# Variants of a nanobody against a ChrR-like cupin protein

The starting design was a 125-residue nanobody (VHH) modelled against a ChrR-like cupin domain-containing protein from Bacillales, with its CDR2 lying along a target strand. All structures and binding effects described here, however plausible, were computed rather than measured.

Target sequence: MKQQHFISKIGDRQWKKGVFHNSEYQPLWKERTEKSRTEAFIVKLNPGGFIPVHNHPGREYAYVLEGRMLAGGEPMEQGDFLTAGPGELHDIRTDTGVIFFIVIEEPIEIVEDSDD

Starting design: DVQLVESGGGLVQPGGSLRLSCAASGFIDSTNATGWFRQAPGKEREFIGAIFLNQGVIYYAISERGRFTISRDNSKNTLYLQMNSLRPEDTAVYYCAASERADLKIFRPENMNYWGQGTLVTVSS

Predicted starting complex, target first:
């Protein structure tokens, strides 16, 4: 079958354990060309979840699907959108949990070590 | 079940550049991170950095951030280490390694599940 577009069905996905505290993710799509490293995910941070301060060597685009989080200390709720690029550092925290859609054009780069 | 083969090592003059490659084969989907270590003569293996393959995350442990860059070709199962402004103290055997762990504790050699054979980098005039 020739590939023209890609559809990821919710029923075909399972949550995978993420590397960040109280994190899980579902891969949606990964670009497979030499010119692009674009990837898309659904990310869940359970209550108390945390992504350490990081840089965005490529631009990221995030959209909150459920719950709420603080991005660089700024609140975001369902329906809110975030974009960040090179040099625009932030962490992500949630007290009560959040699920968001994210596209990254390059892997994020952790700037500070997380605690234990 | 995962096989890692490094290449690209050799002799280079101080100030020079070198790109190492790590070709992965086998059940690479079972690994969560692939990265680079090095071992200088008489020293313990030192973590350089890693990519968490399916989460779009890179972490560097070495403070020489502007000189070394890790990248991956998504169309291939190949990890790269670009080394610039090389110094004699960068002389070491460089290893590619992969871990099945899903956390940031992969920075210790004992937490890596698979290792390549190593490739020697010598920085000398």
């Amino acid at each position: 079958m020739k590939q023209q577009h890609f559809i990821s069905k919710i029923g075909d996905r399972q949550w995978k354990k993420g590397v960040f505290h109280n994190s899980e993710y579902q891969p949606l799509w990964k670009e497979r060309t030499e010119k692009s490293r674009t990837e898309a995910f659904i990310v869940k941070l359970n209550p108390g979840g945390f992504i350490p301060v990081h840089n965005h060597p490529g631009r990221e685009y995030a959209y909150v699907l459920e719950g709420r989080m603080l991005a660089g200390g700024e609140p975001m709720e369902q329906g809110d959108f975030l974009t960040a690029g090179p040099g625009e550092l932030h962490d992500i925290r949630t007290d009560t949990g959040v699920i968001f859609f994210i596209v990254i054009e390059e892997p994020i780069e952790i700037v500070e070590d997380s605690d234990d | 079940d995962v096989q890692l083969v490094e290449s690209g090592g050799g002799l280079v003059q101080p100030g020079g550049s070198l790109r190492l490659s790590c070709a992965a084969s086998g059940f690479i989907d079972s690994t969560n991170a692939t990265g680079w270590f090095r071992q200088a003569p008489g020293k313990e293996r030192e973590f350089i950095g890693a990519i968490f393959l399916n989460q779009g995350v890179i972490y560097y442990a070495i403070s020489e951030r502007g000189r070394f860059t890790i990248s991956r070709d998504n169309s291939k199962n190949t990890l790269y280490l670009q080394m610039n402004s090389l110094r004699p103290e960068d002389t070491a055997v460089y290893y590619c390694a992969a871990s099945e762990r899903a956390d940031l504790k992969i920075f210790r050699p004992e937490n890596m599940n698979y290792w390549g054979q190593g490739t020697l980098v010598t920085v000398s005039s």

Residues are numbered sequentially along each chain, not by an antibody scheme. Binder Gly56 and Ile58 paired with the backbone of the target strand carrying Ile108 and Ile110. Binder Phe52, Gln55, Val57 and Leu104 rested against the target loop around Val19 and Phe20. Each variant was made by editing the template, the best binder so far.

## 1. Asn54Leu + Gln55Met

In CDR2, Asn54 had hydrogen-bonded to target Lys30, while Gln55 bonded to the target's Val19 backbone and touched Gly18, Val19 and Tyr25. Predicted binding was essentially unchanged, and the starting design remained the template. Leu54 met target Tyr25, and Met55 additionally reached target Phe20 and Val43. New packing may have offset the lost polar contacts.

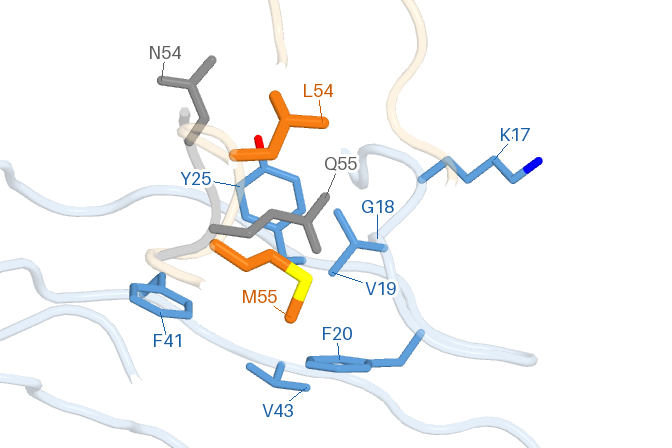
Asn54Leu + Gln55Met, with old side chains gray, new ones orange, and target residues including Val19, Phe20 and Tyr25 blue. These views use one predicted model apiece and draw its polar contacts as dashes; some don't hold up in repeat predictions, and the text doesn't count them.

## 2. Ile58Trp + Asp103Tyr

Ile58 had paired with the target strand and leaned on target Pro107, whereas Asp103 in CDR3 only grazed target Val19. Predicted binding was greatly reduced. No reliable pose emerged, so contacts could not explain the loss, although a bulky ring might disturb strand pairing.

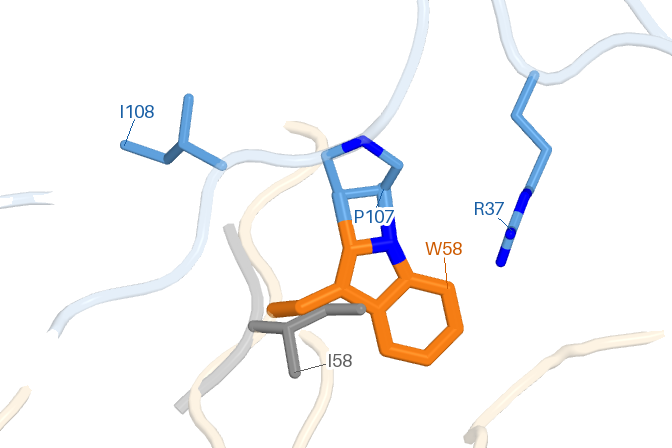
Ile58Trp with target Arg37, Pro107 and Ile108.

## 3. Gln55Leu + Ala102Ile

These edits replaced Gln55, bonded to target Val19, and CDR3 Ala102, which skimmed target Lys17, Gly18 and Val19. The pair left predicted binding about level and was not retained. Leu55 touched target Val19 and Tyr25 without the hydrogen bond, and Ile102 lay against target Lys17, possibly compensating.

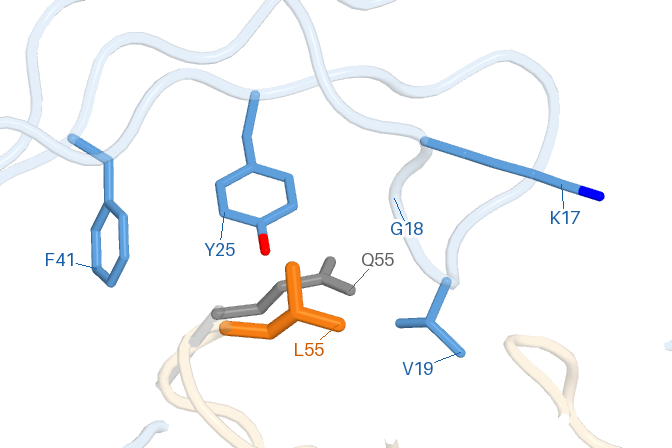
Gln55Leu beside target Gly18, Val19 and Tyr25.

## 4. Gln55Met + Val57Ile

Gln55 had bonded to target Val19, and Val57 had sat among target Phe20, Ile108 and Ile110. Predicted binding improved, and this variant became the template. Met55 kept glutamine's packing without its hydrogen bond, while Ile57 also reached target Val19. Isoleucine's extra carbon plausibly filled this hydrophobic patch better, though the edit was not tested alone.

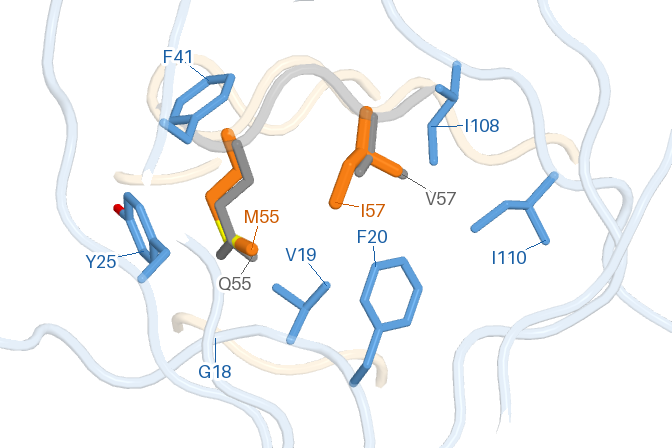
Gln55Met + Val57Ile with target Val19, Phe20, Tyr25, Ile108 and Ile110.

## 5. Ile57Met + Leu104Val

Ile57 had contacted target Val19, Phe20, Ile108 and Ile110, and CDR3 Leu104 had also touched that valine. Together the edits reduced predicted binding. Met57 kept the same partners, but Val104 made no lasting target contact. Either valine's shorter reach or methionine's flexibility could have been responsible.

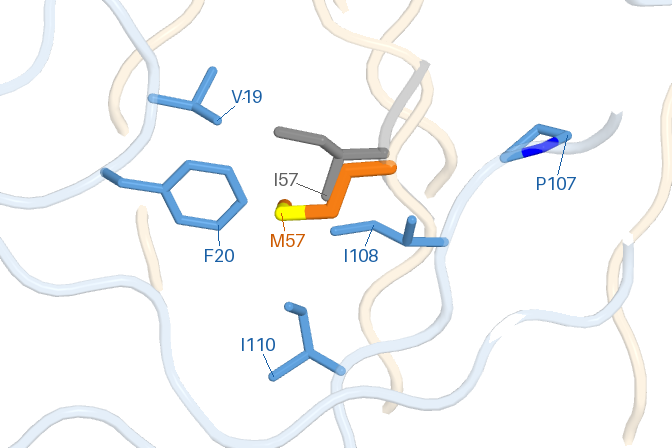
Ile57Met among target Val19, Phe20, Ile108 and Ile110.

## 6. Met55Ile + Gly56Trp

Met55 had rested on target Gly18, Val19 and Tyr25, and Gly56 had shared a backbone hydrogen bond with target Ile108. Predicted binding fell sharply. The binder could not be placed with confidence, perhaps because tryptophan was too large for a position so close to the target strand.

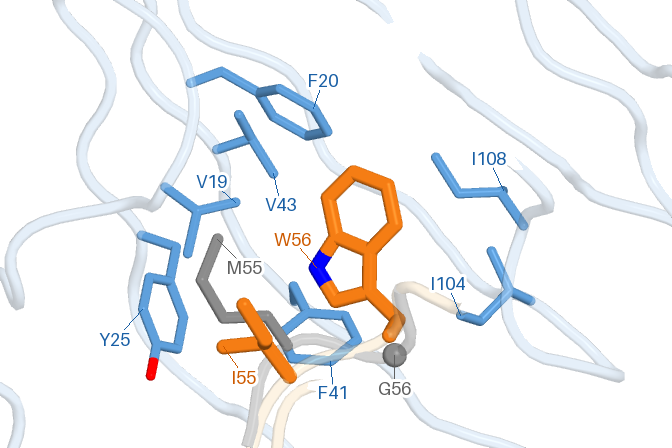
Met55Ile + Gly56Trp near target Tyr25, Phe41, Ile104 and Ile108.

## 7. Met55Gln + Ala102Asn

Met55 had offered only packing against target Gly18, Val19 and Tyr25, and Ala102 scarcely reached the first two. Predicted binding was improved, and both edits were carried forward. Gln55 regained its bond to the target's Val19 backbone, Asn102 bonded to the backbone of target Lys17 and Gly18, and binder Asn54 recovered its bond to target Lys30. Amides probably suited the loop's exposed backbone.

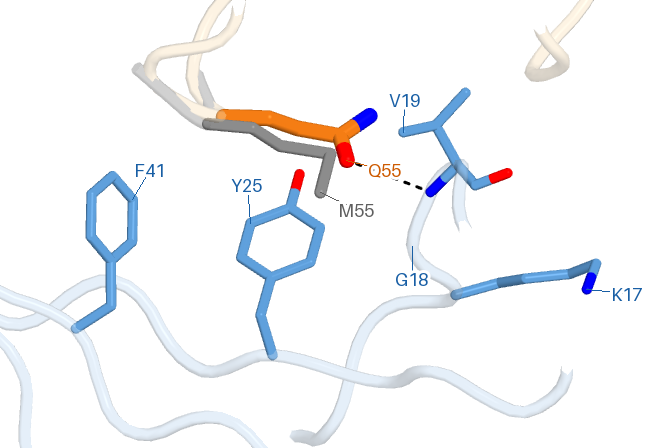
Met55Gln beside target Gly18, Val19 and Tyr25.

## 8. Asn54Trp + Gln55Phe

Aromatic rings replaced two amides that had hydrogen-bonded to target Lys30 and Val19, respectively. This reduced predicted binding. Trp54 only brushed target Tyr25 and Phe41, and Phe55 lay against that tyrosine, apparently too little packing to repay the lost bonds.

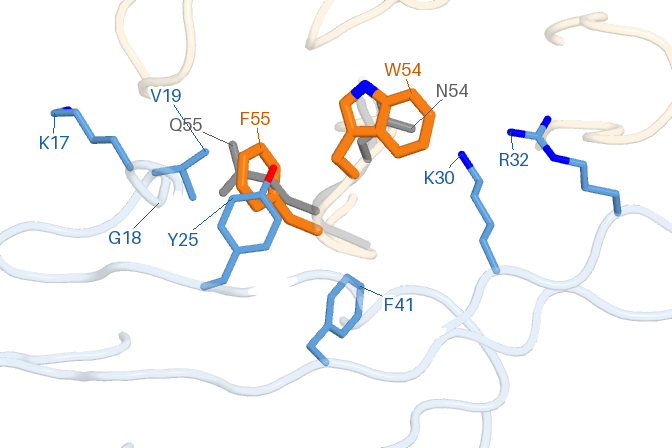
Asn54Trp + Gln55Phe with target Val19, Tyr25, Lys30 and Phe41.

## 9. Ile58Arg + Asn102Asp

Ile58 had touched target Pro107, and Asn102 had bonded to the backbone of target Lys17 and Gly18. With both positions charged, predicted binding declined. Arg58 kept the strand pairing and formed salt bridges with target Glu106 and Glu109, as Asp102 did with target Lys17. These gains may have been outweighed by repulsion between Arg58 and target Arg37, and by hydrogen bonds lost at binder positions 54 and 102.

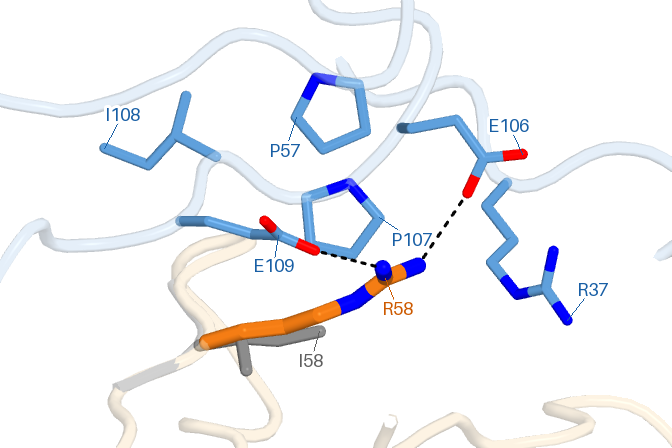
Ile58Arg among target Arg37, Glu106, Pro107 and Glu109.

## 10. Ile57Leu + Phe107Leu

In this template, Ile57 touched target Phe20, Ile108 and Ile110, while CDR3 Phe107 had no stable target partner. Predicted binding was reduced. Leu57 lost target Ile110, and Leu107 remained unengaged, suggesting that side-chain shape mattered at position 57, although an effect within CDR3 was also possible.

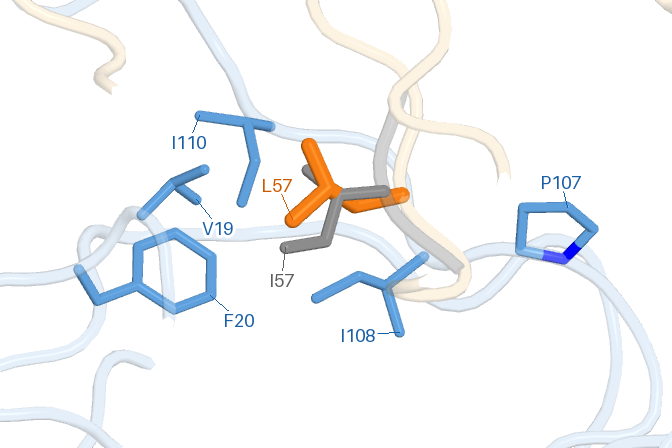
Ile57Leu with target Phe20, Ile108 and Ile110.

## 11. Gln55Asn + Asn102Tyr

Gln55 and Asn102 had together held the target backbone from Lys17 to Val19. A large reduction in predicted binding followed the edits. Asn55 bonded to target Tyr25 instead, while Tyr102 covered the loop and kept a bond to target Lys17. The pose shifted, and the bonds from binder Gly56 to target Ile108 and binder Asn54 to target Lys30 disappeared, which likely contributed.

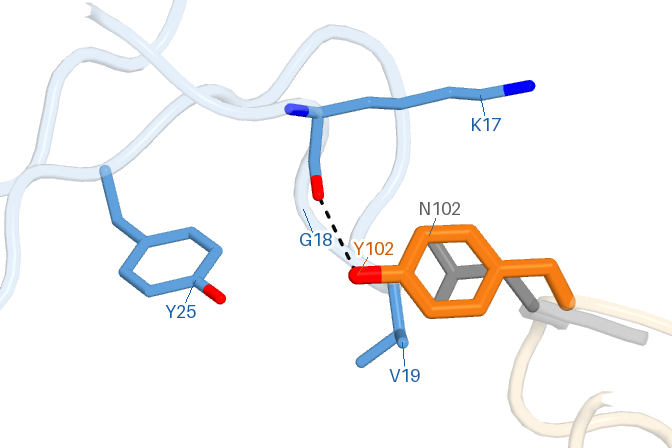
Asn102Tyr beside target Lys17, Gly18 and Val19.

## 12. Asn54His + Asp103Glu

Asn54 had bonded to target Lys30, and Asp103 had made marginal contact with target Val19. The variant showed improved predicted binding and became the template. His54 merely grazed target Tyr25 and Phe41, and Glu103 stayed marginal, so their own contacts explained little. The benefit may have been indirect: binder Arg72 gained a salt bridge to target Glu39, binder Asn74 a bond to the target's Glu31 backbone, and binder Gln55 packing against target Val19.

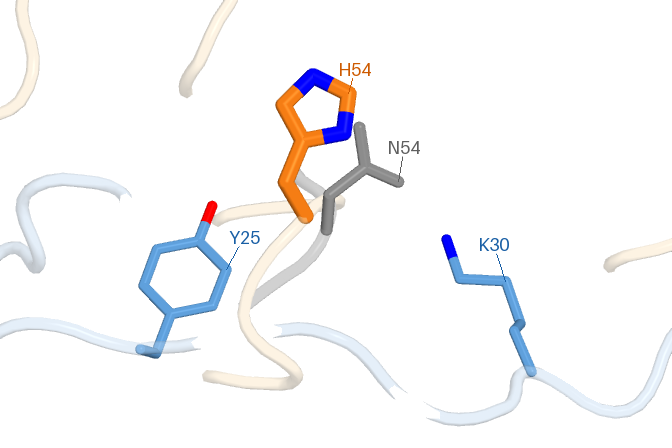
Asn54His with target Tyr25 and Lys30.

## 13. Ile51Met + Ile57Tyr

Ile51 in CDR2 had hardly reached target Pro107, and Ile57 had occupied the patch around target Phe20. Predicted binding was much reduced. Met51 met target Pro107 and Tyr57 added target Val19, but binder Tyr59, Tyr60 and Ile62 lost contacts along target Ile110 to Glu112. The larger ring may have levered that stretch apart.

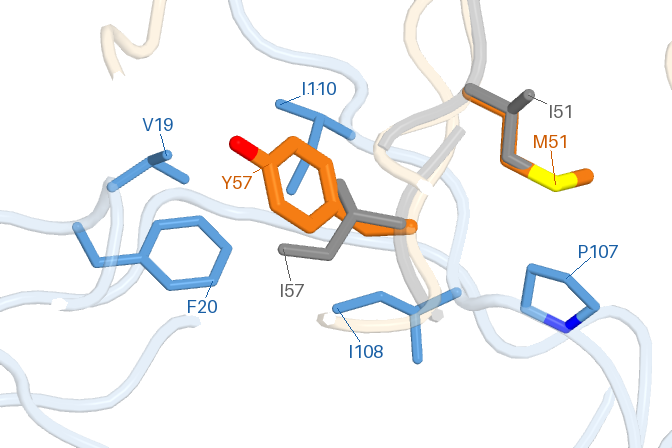
Ile51Met + Ile57Tyr near target Val19, Phe20, Pro107 and Ile110.

## 14. Leu53Asp + Gln55Tyr

The backbone of CDR2 Leu53 had bonded to target Lys30, and the Gln55 side chain to target Val19. The edits lowered predicted binding. Asp53 made only glancing contact with target Lys30 despite their opposite charges, and Tyr55 kept glutamine's packing but bonded to the target's Lys17 backbone instead. Losing both original bonds and the salt bridge from binder Arg72 to target Glu39 was a plausible cause.

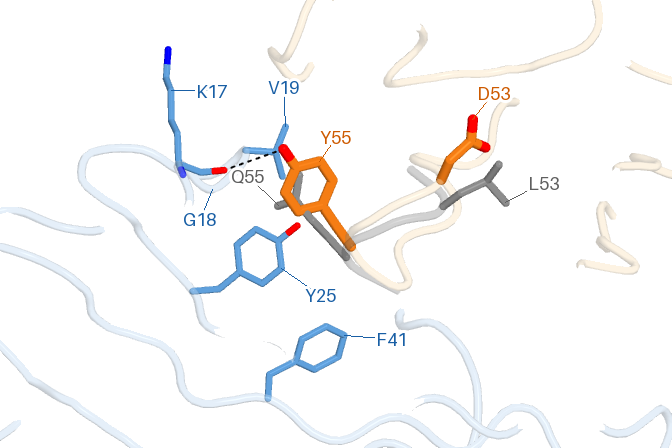
Leu53Asp + Gln55Tyr with target Lys17, Val19 and Tyr25.

## 15. Gly56Pro + Phe107Asn

Gly56 had supplied only its backbone bond to target Ile108, and Phe107 no persistent contact. Predicted binding improved, and both edits entered the template. Pro56 preserved that bond while nestling against target Glu39, Phe41, Ile104 and Pro107, and Asn107 hydrogen-bonded to target Glu112. Proline may have filled a small hollow and stiffened CDR2, but the two contributions were not separated.

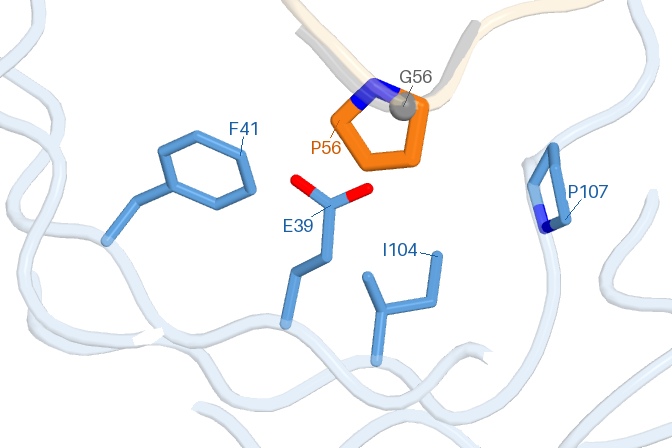
Gly56Pro among target Glu39, Phe41, Ile104 and Pro107.

## 16. Gln55Trp + Pro56Ile

Gln55 had engaged target Val19 and Tyr25, while Pro56 combined packing with strand pairing. Predicted binding dropped steeply. Trp55 contacted target Phe20, Tyr25, Phe41 and Val43, whereas Ile56 retained only target Glu39 and Pro107. Both positions lost their hydrogen bonds, and binder Asn102 loosened its hold on the loop, suggesting that the added bulk fitted poorly.

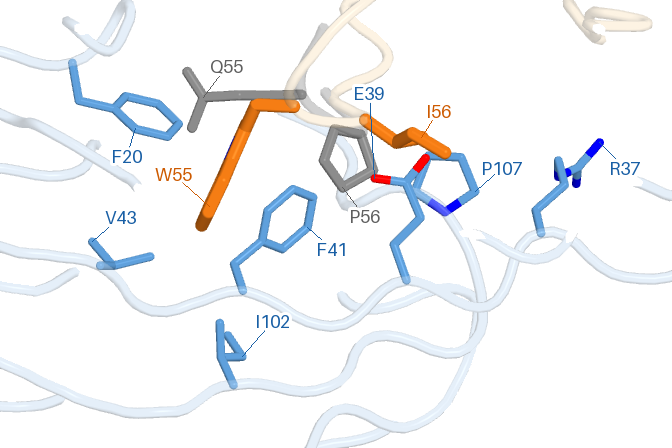
Gln55Trp + Pro56Ile with target Phe20, Glu39, Phe41 and Pro107.

## 17. Gln55Phe + Ile57Val

Gln55 had bonded to target Val19, and Ile57 had touched target Val19, Phe20 and Ile108. The result was reduced predicted binding. Phe55 lay against target Tyr25, Phe41, Val43 and Ile104, and Val57 exchanged target Val19 for Ile110. Binder Asn102 also lost a bond to target Lys17, so a looser grip on the loop probably outweighed the new packing.

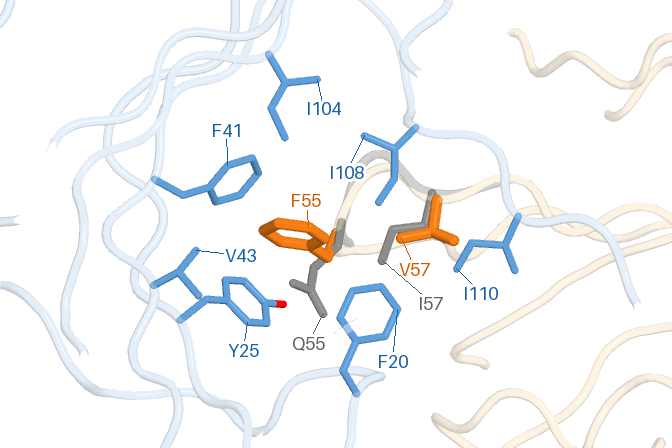
Gln55Phe + Ile57Val near target Phe20, Tyr25, Phe41 and Ile110.

## The best design and what the target favors

Variant 15 ranked highest, with a confidently modelled interface and predicted binding greatly improved over the start. It carried Asn54His + Gly56Pro + Val57Ile + Ala102Asn + Asp103Glu + Phe107Asn.

Final design: DVQLVESGGGLVQPGGSLRLSCAASGFIDSTNATGWFRQAPGKEREFIGAIFLHQPIIYYAISERGRFTISRDNSKNTLYLQMNSLRPEDTAVYYCAASERNELKINRPENMNYWGQGTLVTVSS

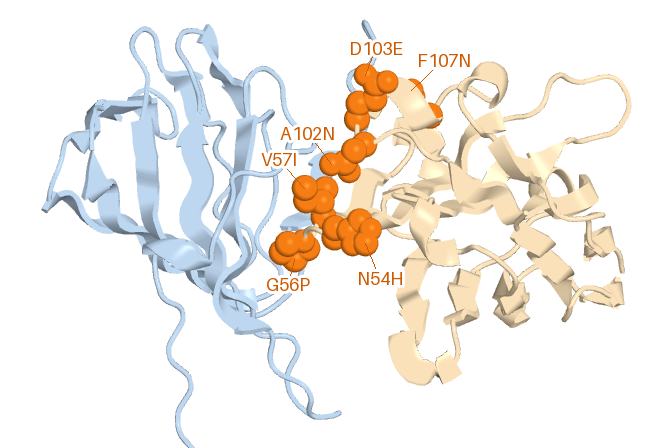
The final complex, with the target pale blue, the binder pale orange and side chains differing from the start as orange spheres.

Because edits came in pairs, single-position preferences remain inferences. The predictions favored backbone pairing of binder positions 56, 58 and 60 with target Ile108, Ile110 and Glu112. Compact hydrophobic residues supported this pairing, with proline at 56 and isoleucine at 57 and 58, while binder Asn107 added a bond to target Glu112. At the target's Lys17 to Phe20 loop, they favored the amides of binder Gln55 and Asn102 for hydrogen bonding, with binder Phe52 and Leu104 covering target Val19.

Methionine or leucine appeared tolerable at binder position 55. The predictions disfavored variants with aromatic rings at 55 through 58, replacements for Ile57, a shorter side chain at 104, or new charges that came at the expense of existing hydrogen bonds.